Editing an antibody against a viral CRAL-TRIO domain protein

The starting design is an antibody Fv whose heavy chain (HC) and light chain (LC) loops rest against helices of the target, a CRAL-TRIO domain-containing protein from a viral metagenome. Structures and binding changes here are all predictions, not measurements.

Target: MASATNIKIESFIDNKKQIHSQIFTHFSSNENIKNTKKNIMKSCMNDVLSHLCFSLDSENIILDFRYFKFLSSYENYDLMISYIVSVIQNVLKNKETIIFHVNMDTITLLHVEKHFGFIKNFSQILNNKFPDRLDICYIYNASFVFSKILGIVSVFIDKTTQQKIKLVKEI

Starting design: VH: EVQLQQSGPELVKPGASVKVSCKASGYTSTNSIIYWVKQNHGESLEWIAYIYLGVGLSFYNQKFQGKATVTLDKSSSTAFMHLNSLTSEDSAVYYCARGHNSFAFWGQGTLVTVSA VL: QAVVTQESALTTSPGETVTLTCRSSTGAPLDGDQGNWVQEKPDHLFSGLIGVANKRVPGVPARFSGSLTGDKAVLTITGAQTEDEAIYFCALKYFLGWVFGGGTKLTVL

Numbering is sequential along each chain, and residues without an HC or LC label belong to the target. HC CDR2 lies across Met45, Asn46 and the stretch from Leu79 to Ser86. LC CDR3 reaches from Asp78 to Ile125 and Lys129. Each mutant is compared with the parent sequence, meaning the best design so far.

The first mutant, HC Ser58Thr + LC Tyr94Glu + LC Trp98Tyr, replaces residues with no lasting target contact. In silico, affinity falls far below that of the parent sequence. No reliable binding pose emerges, and direct contacts don't explain why. The aromatics may support the loop's shape.

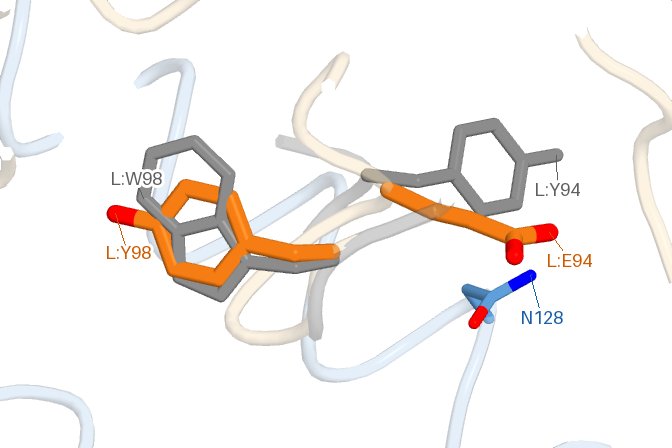
LC Trp98Tyr and LC Tyr94Glu near Asn128, with old side chains gray, new ones orange and target residues blue. Dashes in these pictures mark polar contacts in a single prediction; a bond that most other predictions lack is treated as absent in the text.

HC Tyr52His + LC Leu96Gln alters a ring resting on Leu79 and a leucine touching Val85, Ile125 and Lys129. This mutant is predicted to associate much less readily, with no settled pose. Both edits add polarity against greasy surfaces, a plausible cost.

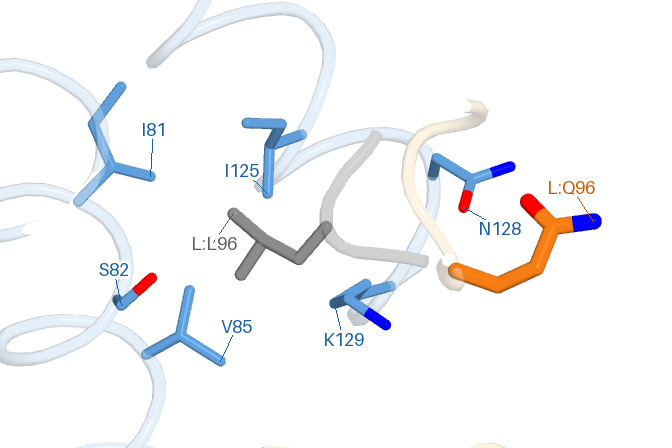
LC Leu96Gln with Val85, Ile125 and Lys129.

HC Leu57Ile + LC Leu96Phe changes that same LC leucine and an HC leucine lying against Ser82 and Tyr83. Computed binding is far weaker, and the antibody's placement is uncertain. Both replacements are hydrophobic, so shape may matter too.

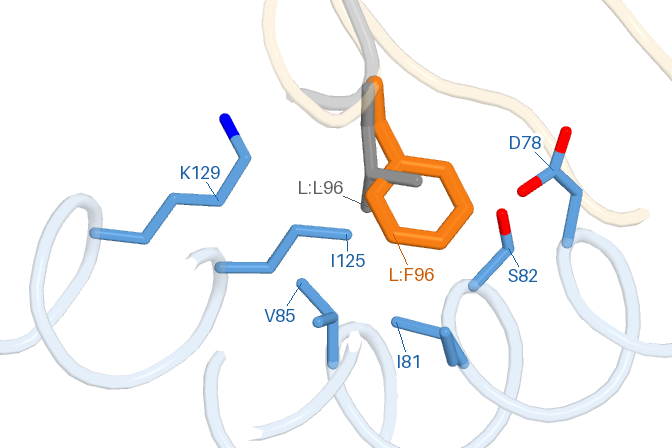
LC Leu96Phe among Ile81, Val85 and Ile125.

LC Lys93Tyr + LC Tyr94Thr replaces the lysine that forms a salt bridge with Asp78, plus its noncontacting neighbor. Once these edits are in, expected affinity is much lower and the pose is unresolved. Tyrosine cannot supply the positive charge, which may contribute.

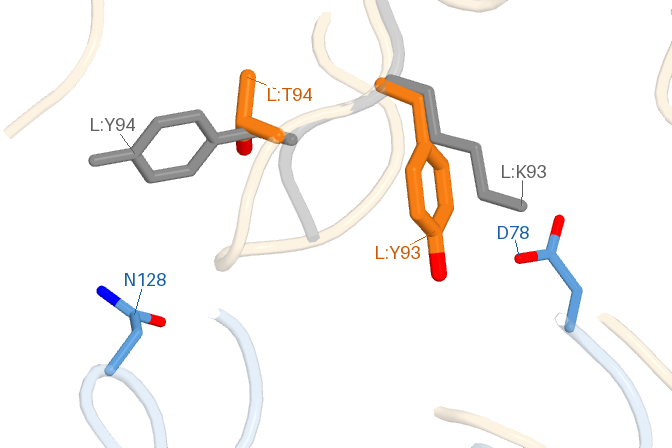
LC Lys93Tyr and LC Tyr94Thr with Asp78 and Asn128.

Next is LC Asp33Glu + LC Phe95Tyr + LC Leu96Phe. The aspartate hydrogen-bonds to Tyr74, the phenylalanine lies on Gln124, Ile125 and Asn128, and the leucine meets Val85, Ile125 and Lys129. Modelled affinity drops sharply, leaving no dependable pose. Every side chain grows, so crowding is possible.

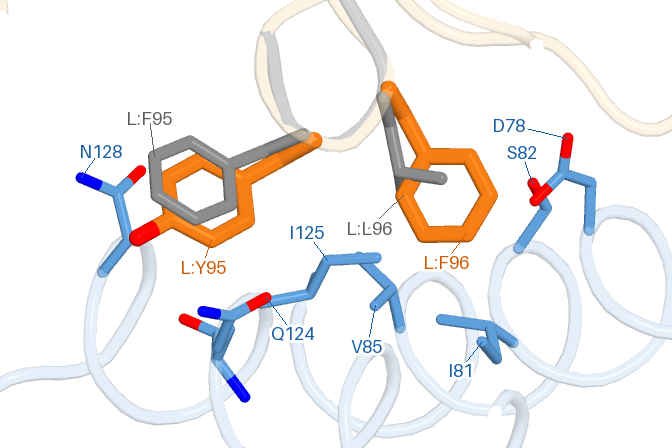
LC Leu96Phe and LC Phe95Tyr with Val85, Gln124, Ile125 and Asn128.

HC Asn31Arg + LC Leu96Tyr swaps an asparagine hydrogen-bonded to Asn76 and the leucine between Val85 and Ile125. The mutant is predicted to bind far less readily and finds no convincing position. Either larger residue could be hard to accommodate.

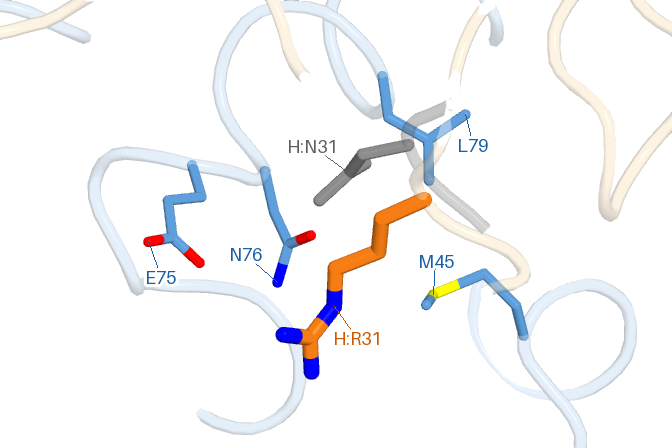
HC Asn31Arg near Met45, Glu75, Asn76 and Leu79.

HC Asn31Tyr + LC Lys93Tyr + LC Leu96Ile edits the partners of Asn76, Asp78 and the Val85 patch together. The calculation gives much weaker binding and no trustworthy pose. Giving up polar pairings may outweigh anything the new rings offer.

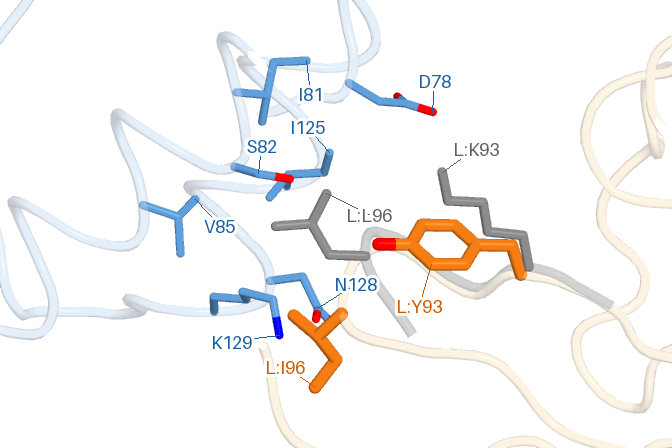
LC Leu96Ile and LC Lys93Tyr with Asp78, Val85 and Ile125.

HC Phe59Tyr + LC Phe95Lys changes one ring on Ser82, Val85 and Ser86 and another on Gln124, Ile125 and Asn128. With these edits, predicted affinity is far lower and the pose is unclear. The new lysine might be repelled by nearby Lys129, though the added hydroxyl could also be responsible.

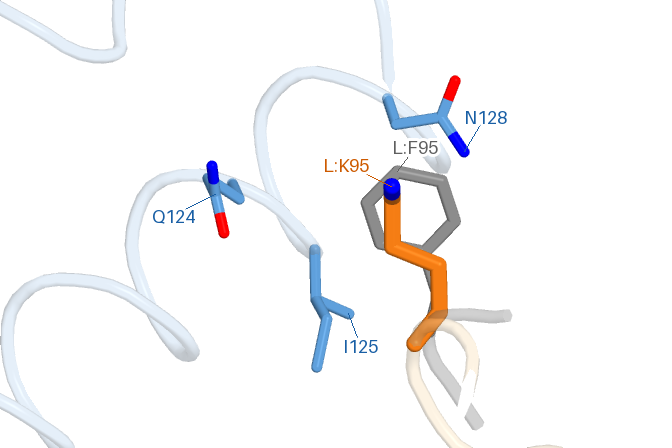
LC Phe95Lys beside Gln124, Ile125 and Asn128.

LC Asp33Asn + LC Phe95Asp alters the partner of Tyr74 and, again, the ring over Ile125. In silico, affinity improves, and this mutant becomes the parent sequence. LC Asn33 keeps the hydrogen bond and packing with Tyr74. LC Asp95 touches Ile125 and hydrogen-bonds to Asn128, while LC Leu96 loses touch with Lys129. A negative charge may suit that lysine's surroundings, but either edit could account for the gain.

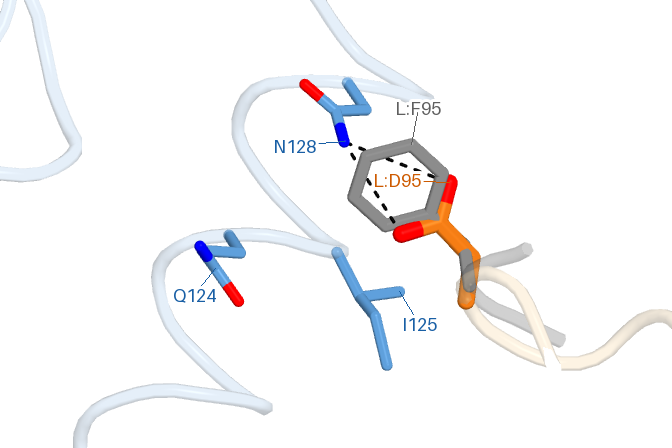
LC Phe95Asp with Gln124, Ile125 and Asn128.

In HC Tyr52His + LC Gly32Leu + LC Asp95Glu, the old tyrosine rests on Leu79 and now hydrogen-bonds to its backbone, the glycine grazes Tyr74, and the aspartate meets Ile125 and Asn128. Association is predicted to be much poorer, without a clear pose. Histidine may be too short, or leucine may strain a loop that needs glycine.

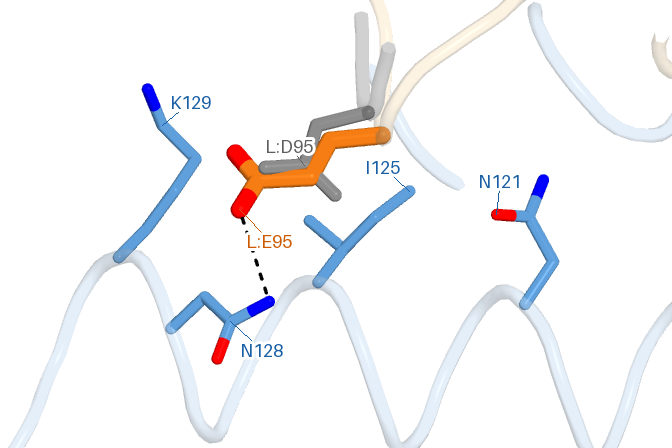
LC Asp95Glu near Asn121, Ile125, Asn128 and Lys129.

HC Leu57Trp + LC Leu96Ile replaces the leucine on Ser82 and Tyr83 and the one now nestled among Ile81, Ser82, Val85 and Ile125. Computed binding weakens greatly, and no credible pose remains. Tryptophan's bulk or isoleucine's branching close to the backbone could spoil the fit.

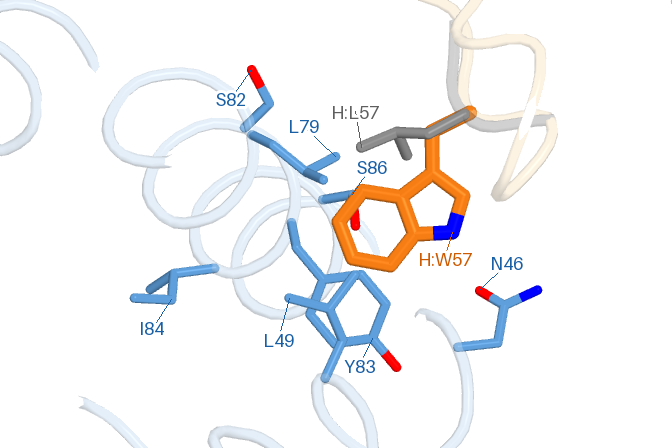
HC Leu57Trp near Asn46, Leu49, Ser82 and Tyr83.

HC Tyr52Phe + HC Leu57Ile edits the partner of Leu79 and the leucine on Ser82 and Tyr83. With both in place, expected affinity is lower. HC Phe52 lies against Asp78, Leu79 and Ser82 but has no hydroxyl for hydrogen bonding, and HC Ile57 retains only Tyr83. LC Leu96 also loses Ser82, while LC Asp95 gains packing on Asn128. The missing hydrogen bond and looser leucine contacts may explain the decline.

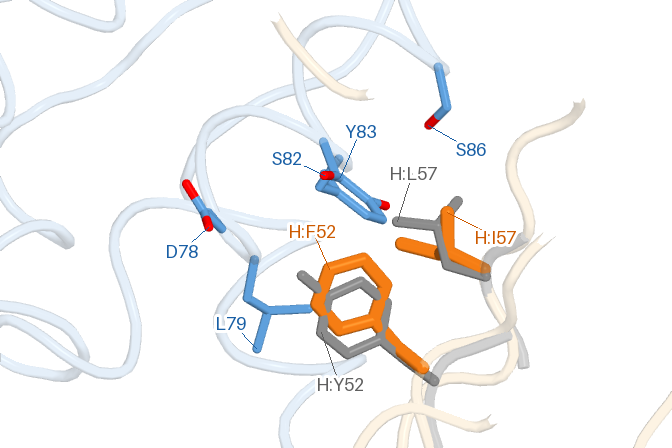
HC Tyr52Phe and HC Leu57Ile with Asp78, Leu79, Ser82 and Tyr83.

HC Tyr52Val + HC Val55Tyr exchanges the tyrosine on Leu79 and the valine on Met45 and Asn46. Modelled affinity declines steeply, with no well-defined pose. The swap may leave a gap at one site and crowd the other.

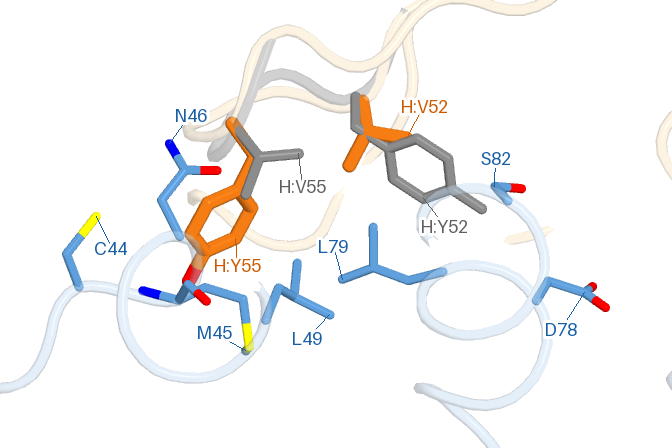
HC Val55Tyr and HC Tyr52Val with Met45, Asn46 and Leu79.

HC Tyr52Arg + HC Leu57Glu puts charges in place of the residues covering Leu79, Ser82 and Tyr83. The mutant is predicted to associate far less readily and has no reliable placement. This uncharged patch probably offers little to repay stripping water from them.

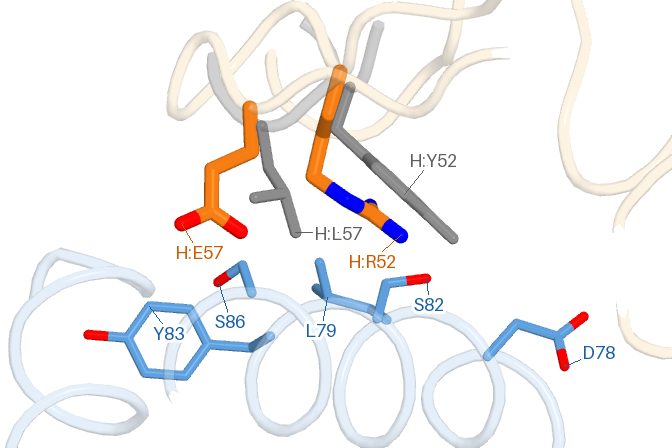
HC Leu57Glu and HC Tyr52Arg with Leu79, Ser82 and Tyr83.

HC Gly54Gln + LC Asp95Phe + LC Gly97Glu replaces two glycines lacking stable contacts and the aspartate on Ile125 and Asn128. Computed binding is tighter, making this the parent sequence. HC Gln54 reaches Met45, and LC Glu97 forms a salt bridge with Lys129. The restored LC Phe95 covers Gln124, Ile125 and Asn128 and makes a backbone hydrogen bond with Lys129. HC Tyr52 now hydrogen-bonds to Ser82 and the Asp78 backbone, while LC Leu96 loses Ser82. The loop may benefit from having both a ring and an acid, though no edit is tested alone.

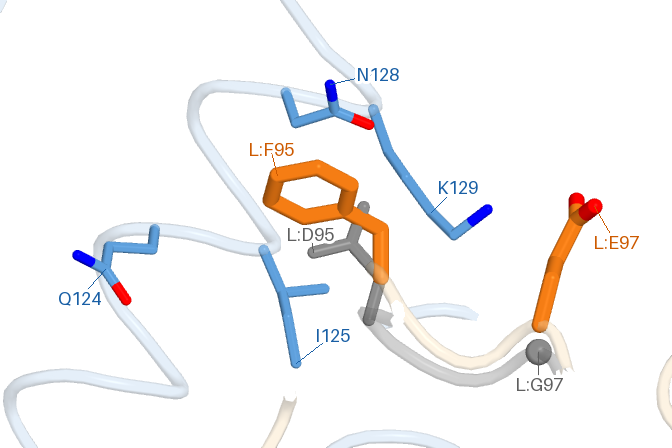
LC Asp95Phe and LC Gly97Glu with Gln124, Ile125, Asn128 and Lys129.

HC Tyr52Asp + LC Lys93Arg + LC Leu96Phe changes that hydrogen-bonding tyrosine, the salt-bridge partner of Asp78, and the leucine on Ile81, Val85, Ile125 and Lys129. Once they are in, predicted affinity is much lower and the pose is indeterminate. The new aspartate may repel Asp78, and the larger LC residues may fit poorly.

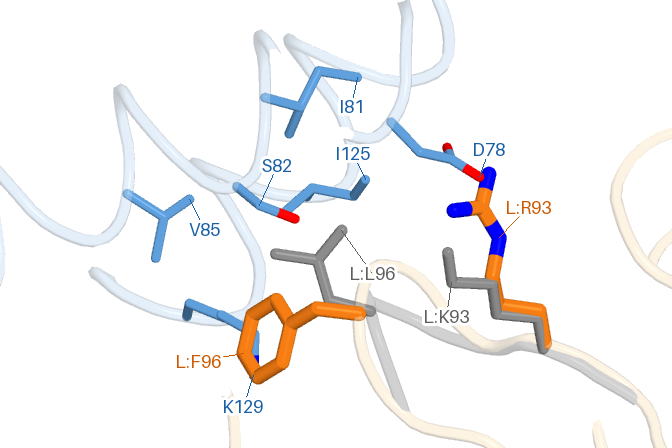
LC Leu96Phe and LC Lys93Arg with Asp78, Ile81, Val85 and Ile125.

The best design overall differs from the start by HC Gly54Gln + LC Asp33Asn + LC Gly97Glu. It is predicted to bind far better, with moderate confidence in its interface.

Final design: VH: EVQLQQSGPELVKPGASVKVSCKASGYTSTNSIIYWVKQNHGESLEWIAYIYLQVGLSFYNQKFQGKATVTLDKSSSTAFMHLNSLTSEDSAVYYCARGHNSFAFWGQGTLVTVSA VL: QAVVTQESALTTSPGETVTLTCRSSTGAPLDGNQGNWVQEKPDHLFSGLIGVANKRVPGVPARFSGSLTGDKAVLTITGAQTEDEAIYFCALKYFLEWVFGGGTKLTVL

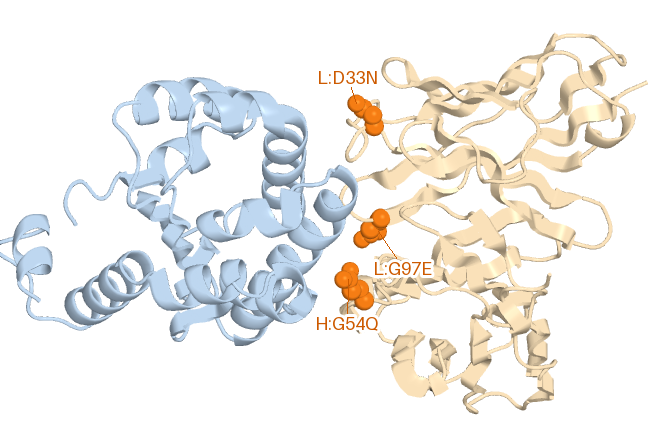
The whole final complex, with the target pale blue, the antibody pale orange and side chains that differ from the start as orange spheres.

The predictions favor a hydrophobic core with well-matched polar partners. HC Tyr52 supplies a ring for Leu79 and a hydroxyl for Ser82 and the Asp78 backbone. HC Leu57 and HC Phe59 cover Ser82, Tyr83 and Val85, while LC Leu96 spans Ile81, Val85 and Ile125. HC Gln54 and HC Val55 meet Met45.

Asp78 is served by the positive charge of LC Lys93 and hydrogen bonds from HC Asn101 and LC Gln34. Around Ile125 and Lys129, the favored combination is a ring at LC position 95 and an acid at LC position 97. LC Asn33 is carried along but has no clear final contact.

The predictions discourage replacing HC Tyr52, HC Leu57, LC Lys93 or LC Leu96, even with similar residues, and especially adding bulk or charge to the core. Those edits always come with others, so each position's individual importance remains an inference.